Nanobody mutations against a mycobacterial ANTAR domain-containing protein

The target was an ANTAR domain-containing protein from an unclassified Mycobacterium.

Target sequence: MDGDARMLDRAEGVLIALRRCTIEAAFGEIVAASKRHRIPTLRIASALVALVQGAPPDDDATAAARYEWGTLLESLPVSSERVTPS

Starting nanobody, numbered sequentially along the chain: QVKLEESGGGLVQAGGSLRLSCAASGSISSILFIGWFRQAPGKEREFVADIDLKYGFTYYADSVKGRFTIYRDNYKNTVYLQMNSLKPEDTAVYYCNADSLYTVDDYWGQGTQVTVSS

Modelled complex:
Amino acid sequence: MDGDARMLDRAEGVLIALRRCTIEAAFGEIVAASKRHRIPTLRIASALVALVQGAPPDDDATAAARYEWGTLLESLPVSSERVTPS
Amino acid sequence: QVKLEESGGGLVQAGGSLRLSCAASGSISSILFIGWFRQAPGKEREFVADIDLKYGFTYYADSVKGRFTIYRDNYKNTVYLQMNSLKPEDTAVYYCNADSLYTVDDYWGQGTQVTVSS
């Protein structure tokens, strides 16, 4: 349970950062995605976090997360790598 | 499994007040929202109010804003709906409803009758 709640917290943080929204809005968006796709909230939250990290599994929750947030994620800079002196 | 038990319904005159209770038991640590829907005879079930159990944000149907207040007892996982300034159009069976972190289907109580006489 604690680890599961932490996953929801992480997903909320992702949305807050990307959308500059309130925690209420981020929480509500994740729950709405769960209902829209009929996938448990925990699985949708986990899929969002995995998708942002670039290592998502190939499952229905990942497909739903791409539907909901794929365009949002495409507008971001590419993943940061350790910066070496140029 | 989650079990929801409603109480507090009854007959009240217009302008009066009632407080509904919804006690949740079972696998309650997974519950995200507890709230209320209502269904009048011959009408579809409609949303009334809910409260999230993580942050405590509350949401109300426009028809009840300012008259109804939803709140929870943190210790007992009981959610209350305080209904003030009741109107005959508030007459309905009120159902407790819960949403879970792990499931797609909601949990529902058996319903409690609220009757507001003019």
């Amino acid at each position: 349970m604690d680890g599961d709640a932490r996953m929801l917290d992480r997903a909320e943080g992702v949305l807050i950062a990307l959308r500059r929204c309130t925690i209420e809005a981020a929480f509500g968006e994740i729950v709405a995605a769960s209902k829209r796709h009929r996938i448990p909230t925990l699985r949708i939250a986990s899929a969002l976090v995995a998708l942002v990290q670039g290592a998502p599994p190939d499952d229905d929750a990942t497909a739903a997360a791409r539907y909901e947030w794929g365009t949002l994620l495409e507008s971001l800079p590419v993943s940061s790598e350790r910066v070496t002196p140029s | 499994q989650v079990k929801l038990e409603e109480s507090g319904g009854g007959l009240v005159q217009a302008g009066g007040s009632l407080r509904l209770s919804c006690a949740a038991s079972g696998s309650i640590s997974s519950i995200l929202f507890i709230g209320w829907f209502r269904q009048a005879p011959g009408k579809e079930r409609e949303f009334v109010a809910d409260i999230d159990l993580k942050y405590g944000f509350t949401y109300y149907a426009d028809s009840v804003k300012g008259r109804f207040t939803i709140y929870r007892d943190n210790y007992k996982n009981t959610v209350y709906l305080q209904m003030n300034s009741l109107k005959p159009e508030d007459t309905a069976v009120y159902y407790c409803n819960a949403d879970s972190l792990y499931t797609v289907d909601d949990y529902w109580g058996q319903g409690t009758q609220v009757t507001v006489s003019s």

All structures and binding effects described here were predicted by computation, not measured.

L32N/Y55A gave a worse predicted binder than the starting design, which remained the template. In the nanobody, Leu32 of CDR1 had rested against target Thr41, while Tyr55 of CDR2 had hydrogen-bonded to target Glu12 and lain against Ile23 and Phe27. Neither replacement held a contact. The nanobody shifted, bringing its framework residues Phe37 and Phe47 onto the target and losing, among other contacts, the salt bridge from its Lys54 to target Asp9. The cost could not be assigned to either mutation alone.

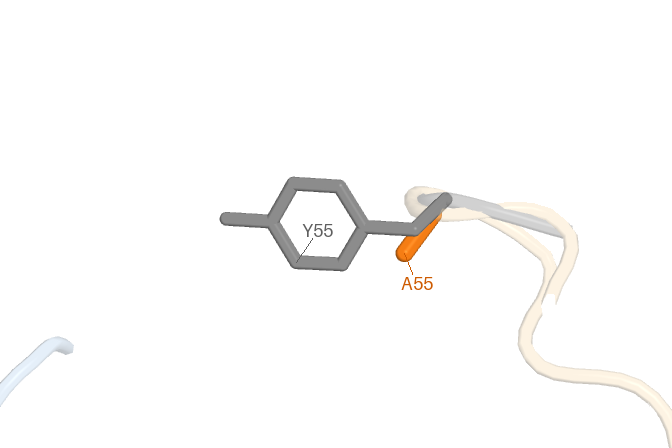
Y55A with the old binder laid onto the new pose, old side chain gray and new one orange; target residues, blue in the close-ups, are too distant to be drawn here. The close-ups each come from a single predicted structure, whose polar contacts are dashed; a bond that most other predictions lack is treated as absent in the text.

Relative to the template, Y55R made the predicted interaction much weaker. No reliable pose emerged, so there were no new contacts to inspect. Arginine might look like a good partner for target Glu12, but the tyrosine had also covered Ile23 and Phe27, and a flexible, charged side chain was probably a poor substitute for a ring on that hydrophobic surface.

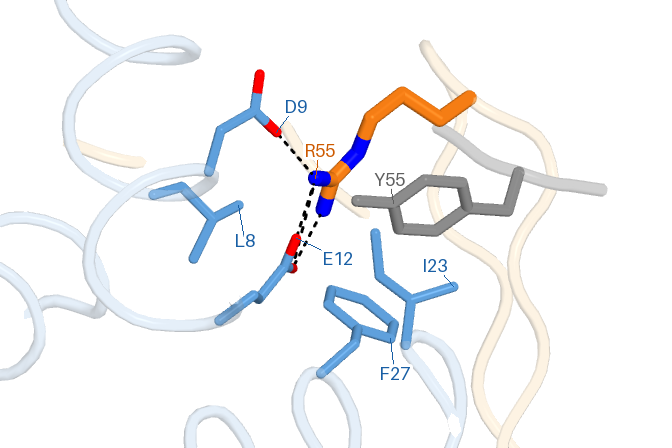
Y55R with target Leu8, Asp9, Glu12, Ile23 and Phe27.

The nanobody was changed by Y55G/S100T, and what followed was a large impairment of predicted binding. Gly55 kept none of the tyrosine's contacts, and Thr100 in CDR3 lost the serine's faint touch on target Thr41. Binder Phe33 and Lys54 found new partners, but Phe57 came off target Ile23 and Tyr59 let go of Glu24. Removing the ring seemed the likelier cause of this loosening along CDR2, though the pair did not isolate it.

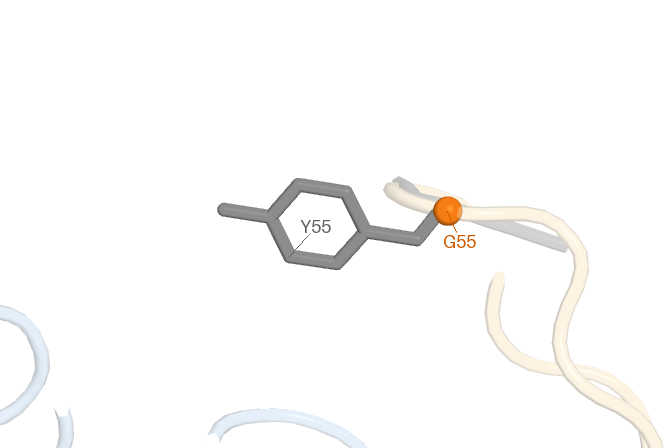
Y55G with the old binder laid onto the new pose and no target residue close enough to draw.

The D99Q/L101I variant was set against the template, and its predicted binding was superior. In CDR3, Gln99 replaced the aspartate's salt bridge to target Lys35 with a hydrogen bond. Ile101 kept the leucine's packing and backbone hydrogen bonds with target Thr41 and Leu42, and it also reached Leu8. Binder Tyr59 lost its packing against Glu24. The branched isoleucine may have fitted the hydrophobic patch between the target's helices better, but neither mutation was tested separately. Both were carried forward as the new template.

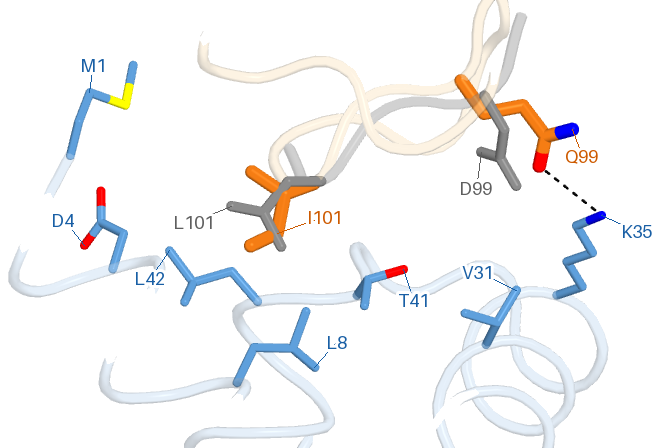
L101I and D99Q with target Met1, Asp4, Leu8, Val31, Lys35, Thr41 and Leu42.

For S29T, the predicted verdict was an equivalent binder. Ser29 in CDR1 had only grazed target Met1, and the threonine made no lasting contact. Binder Tyr102 also lost its contact with Met1, which suggested that this end of the target chain contributed little. The template stayed as it was.

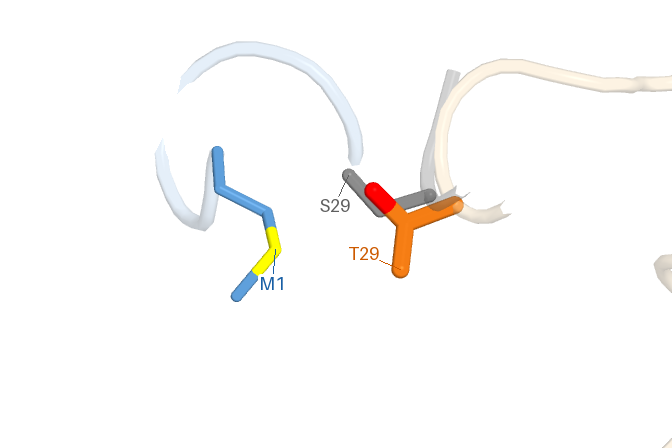
S29T with target Met1.

The consequence of L32H for predicted complex formation was a large loss. In this template, Leu32 lay against target Phe27 and Thr41, whereas the histidine engaged neither. In CDR3, Ile101 also lost its packing against Thr41, and Tyr102 came off Met1. A flat, polar ring probably could not fill the space as leucine had, and the disturbance appeared to spread to the neighboring loop.

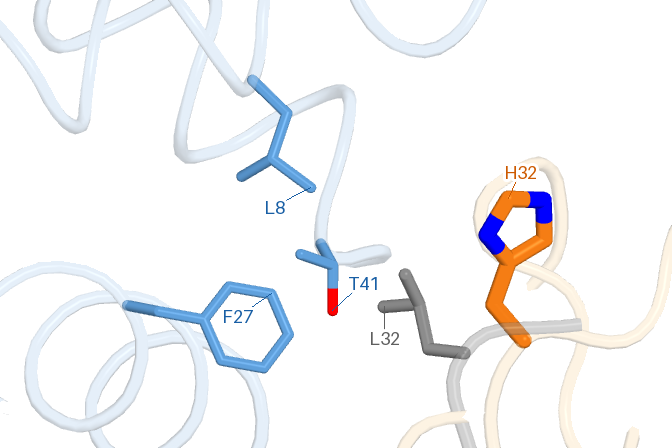
L32H with target Leu8, Phe27 and Thr41.

I28T produced no real change in predicted binding and was not kept. Neither isoleucine nor threonine at this CDR1 position had a consistent contact with the target, so the smaller, more polar side chain apparently had nothing to gain or lose at the interface.

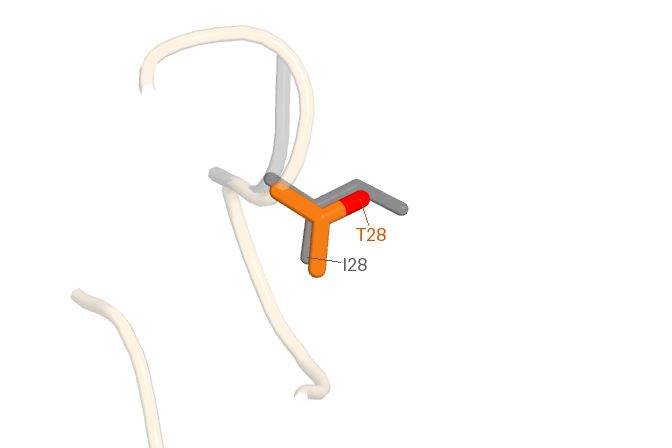
I28T, with no target residue close enough to draw.

Compared with the template, Y102L/D105G made the modelled interaction far weaker, and the complex could no longer be placed with confidence. Both residues belonged to CDR3. Tyr102 had lain against target Met1, Asp4 and Leu42 and hydrogen-bonded to Asp4, while Asp105 had formed a salt bridge with Arg38 in a target loop. Leucine has no hydroxyl, and glycine removes the charge while adding flexibility. Either change, or both, could have been responsible.

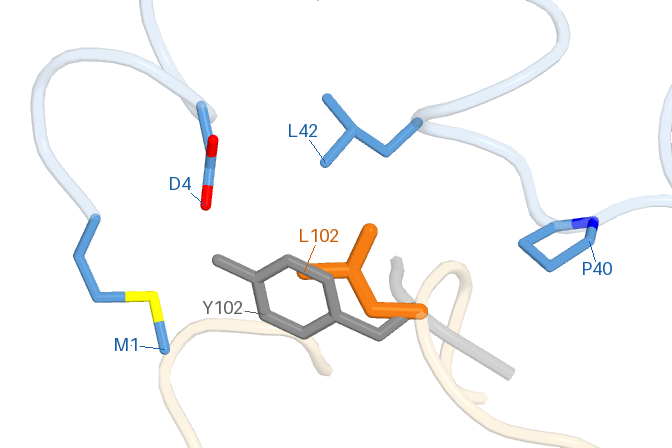
Y102L laid onto the earlier design's pose, with target Met1, Asp4, Pro40 and Leu42.

Changing the nanobody by T103S had no net effect on predicted binding. Threonine and serine at this CDR3 position both just brushed target Pro40, so the threonine's methyl group seemed dispensable. The template kept Thr103.

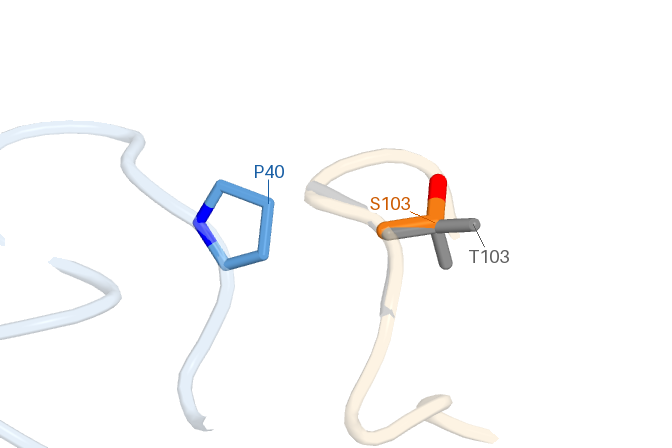
T103S with target Pro40.

When S29E/Y55F was set against the template, its predicted binding was inferior. Phe55 still covered target Ile23 and Phe27 but, lacking the hydroxyl, lost its hold on Glu12. Glu29 made no stable contact, and binder Tyr102 came off target Met1. Those same Met1 losses had been harmless with S29T, which pointed toward the missing hydrogen bond. Still, an added negative charge near an acidic part of the target could also have mattered.

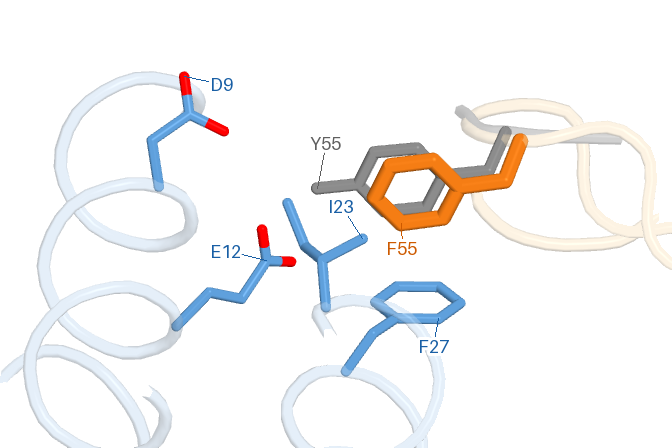
Y55F with target Asp9, Glu12, Ile23 and Phe27.

The verdict on T103W was a severely impaired binder in the prediction. Like the threonine, the tryptophan made only glancing contact with target Pro40, so the contacts did not explain the drop. Since serine had been tolerated, one possibility was that the bulky ring interfered with the shape of CDR3.

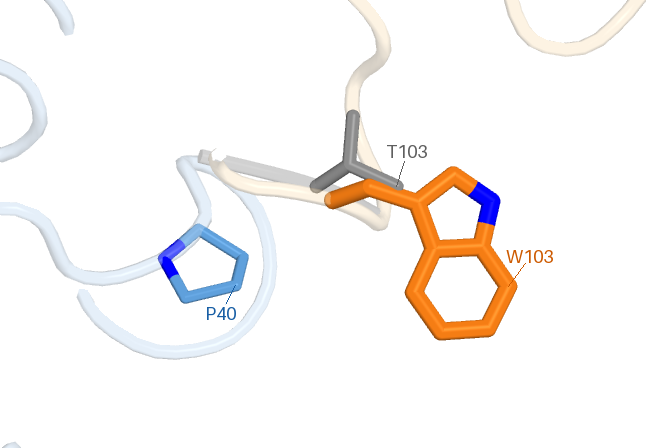
T103W with target Pro40.

For predicted complex formation, D52V brought a gain. Asp52 in CDR2 had sat against target Phe27, placing a carboxylate beside an aromatic ring with no salt bridge to the target to compensate. Valine kept that contact with a nonpolar side chain, which probably avoided the cost of stripping water from a charge. Binder Tyr59 also regained its packing against target Glu24. This variant became the template.

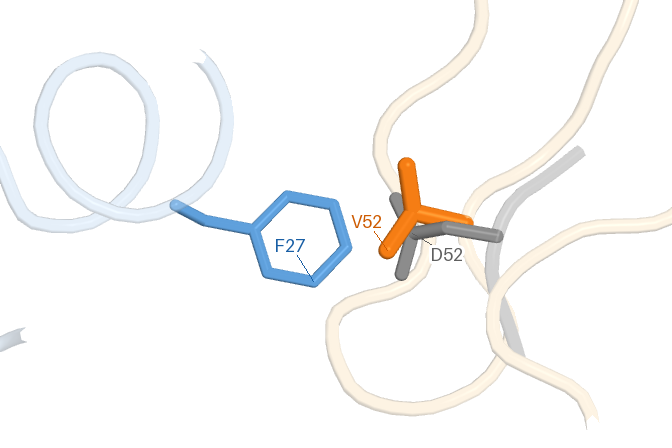
D52V with target Phe27.

S100T on its own left predicted binding about the same and was not adopted. Neither Ser100 in this template nor the threonine held a contact with the target. Although the background had changed, this supported the idea that Y55G had caused the damage when the two were combined.

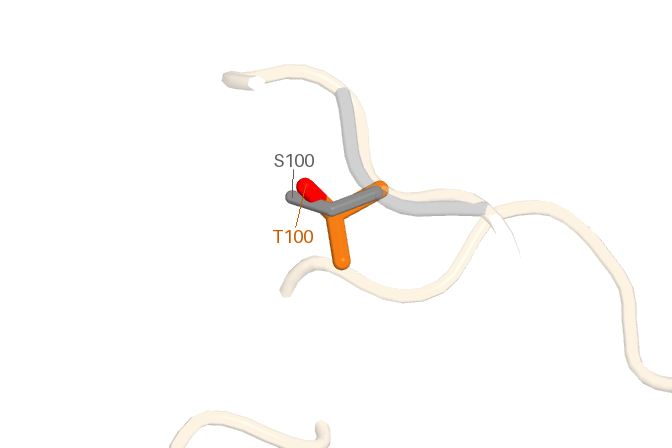
S100T, with no target residue near enough to be shown.

Relative to the template, F33I made the predicted interaction stronger. Phe33 in CDR1 had been resting on target Val31, while the isoleucine sat against Phe27. Binder Leu32 now reached target Leu8, and Asp106 in CDR3 formed a salt bridge with target Lys35. The smaller, branched side chain may have let the surrounding loops settle more closely onto the helices. F33I was carried into the template.

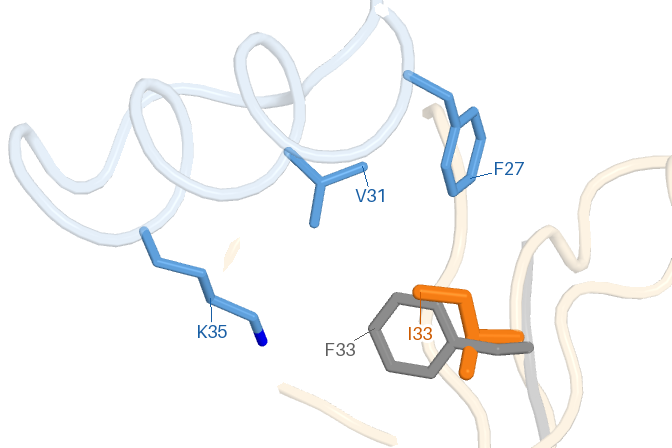
F33I with target Phe27, Val31 and Lys35.

The nanobody was changed by L32A, and a large impairment of predicted binding followed. Leu32 had spanned target Leu8 and Thr41, but alanine only skimmed Phe27. Binder Ile101 lost Leu8 as well. The methyl group probably left a gap in a hydrophobic cluster where positions 32 and 101 supported each other.

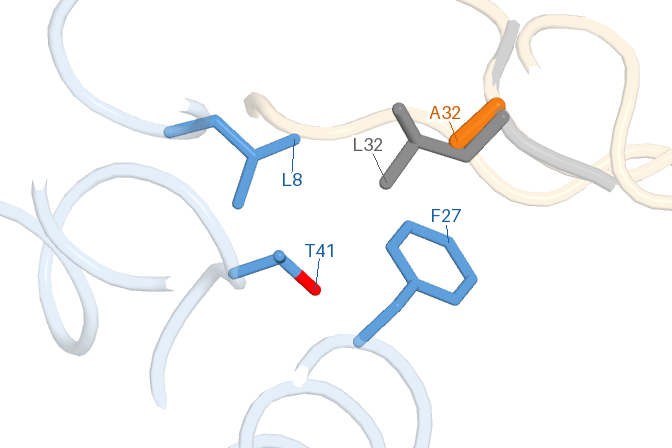
L32A with target Leu8, Phe27 and Thr41.

Set against the template, I33L/I101G showed inferior predicted binding. Leu33 touched target Phe27 just as the isoleucine had. Gly101 preserved the backbone hydrogen bonds to target Thr41 and Leu42 but gave up the side-chain packing against them and Leu8, and binder Leu32 also came off Leu8. The visible losses centered on position 101, although a contribution from I33L could not be excluded.

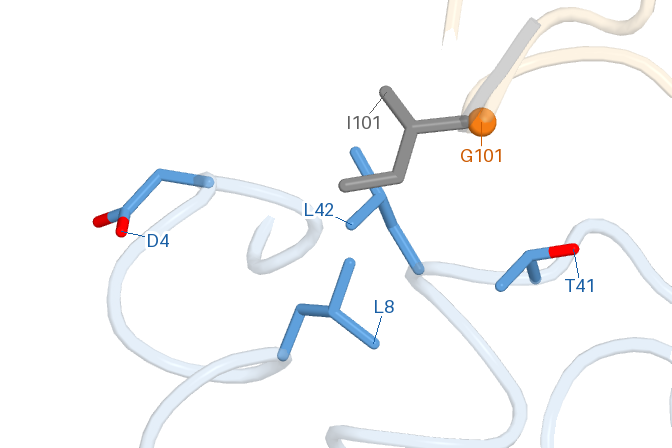
I101G with target Asp4, Leu8, Thr41 and Leu42.

For I101P, the predicted verdict was an impaired binder. Backbone hydrogen bonding to target Thr41 and Leu42 persisted in the model, presumably through the carbonyl, since proline has no amide hydrogen. The isoleucine's packing against Leu8, Thr41 and Leu42 disappeared, as did the contact from binder Leu32 to Leu8. As with glycine, the backbone alone seemed unable to replace a projecting hydrophobic side chain.

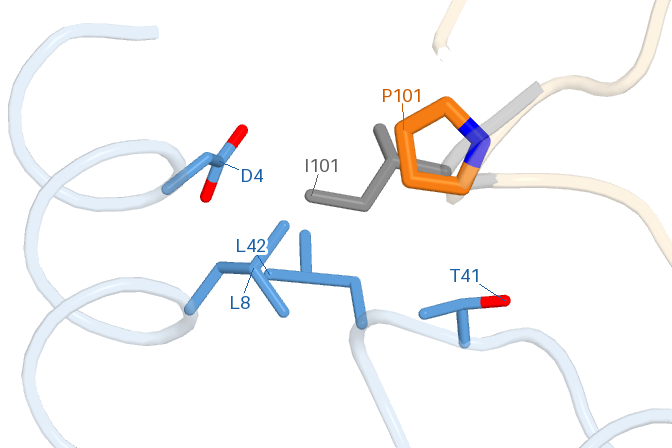
I101P with target Asp4, Leu8, Thr41 and Leu42.

L32H, now made on the template carrying Val52 and Ile33, meant a loss for predicted complex formation. The drop was less severe than before, and this time the histidine did contact target Phe27 and Thr41. It missed the leucine's contact with Leu8, however, and binder Ile101 again lost its packing against Thr41. A new contact from binder Ile33 to target Val31 did not compensate. In both backgrounds, histidine appeared to fit this cluster less well than leucine.

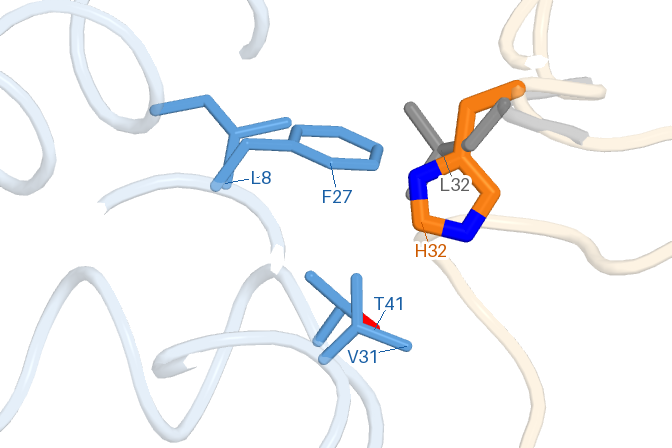
L32H with target Leu8, Phe27, Val31 and Thr41.

I33V/F57L gave a worse predicted binder. Val33 retained the contact with target Phe27. In CDR2, Phe57 had covered target Ile23 and Glu24, but leucine reached only Glu24, and binder Tyr59 lost its hydrogen bond to that glutamate. The broad ring may have both covered Ile23 and helped position Tyr59, though shortening residue 33 could have shared in the cost.

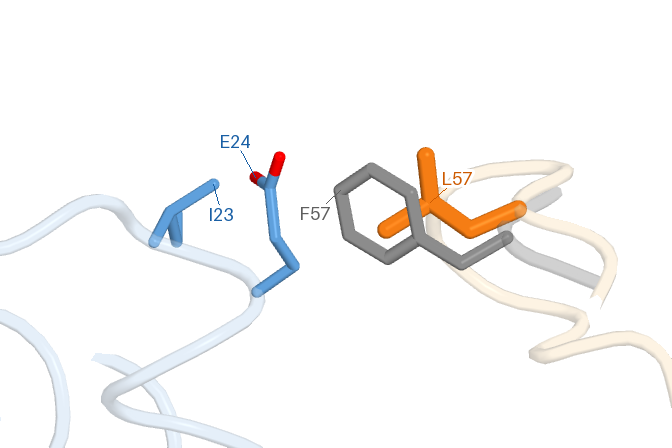
F57L with target Ile23 and Glu24.

The best design overall was therefore the template carrying F33I/D52V/D99Q/L101I. It was predicted to bind far better than the starting nanobody, with a confidently modelled interface.

Final sequence: QVKLEESGGGLVQAGGSLRLSCAASGSISSILIIGWFRQAPGKEREFVADIVLKYGFTYYADSVKGRFTIYRDNYKNTVYLQMNSLKPEDTAVYYCNAQSIYTVDDYWGQGTQVTVSS

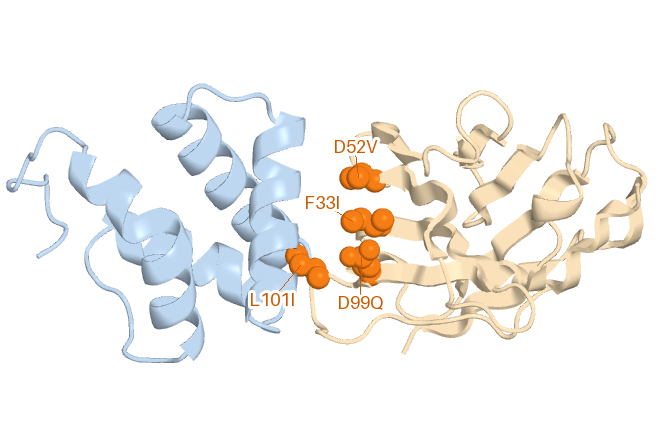
The whole final complex, with the target pale blue, the binder pale orange and the side chains that differ from the start shown as orange spheres.

Overall, the predictions favored well-fitted aliphatic side chains over the target's hydrophobic helical surface. Binder Leu32 and Ile101 shared target Leu8 and Thr41, with Ile101 also contacting Leu42 and making backbone hydrogen bonds. Binder Ile33 and Val52 sat against target Phe27, where they did better than the original phenylalanine and aspartate. At binder position 55, tyrosine was preferred over everything tried, apparently because it offered both a ring for target Ile23 and Phe27 and a hydroxyl for Glu12.

Around that core, the favored design kept Phe57 on target Ile23, Tyr59 on Glu24, Tyr102 on Asp4 and Leu42, and Val104 along the loop from Arg38 to Pro40. It matched the target's charges with binder Lys54 against Asp9 and Glu12, Asp105 against Arg38, and Asp106, together with neutral Gln99, against Lys35. These assignments were less certain, because those binder residues were changed only in pairs or not at all.

The predictions argued against small or polar residues at binder position 32, glycine or proline at 101, a charged residue at 52 or 55, tryptophan at 103, and giving up Tyr102 and Asp105 together. Modest substitutions at 28, 29, 100 and 103 were tolerated but brought no predicted benefit.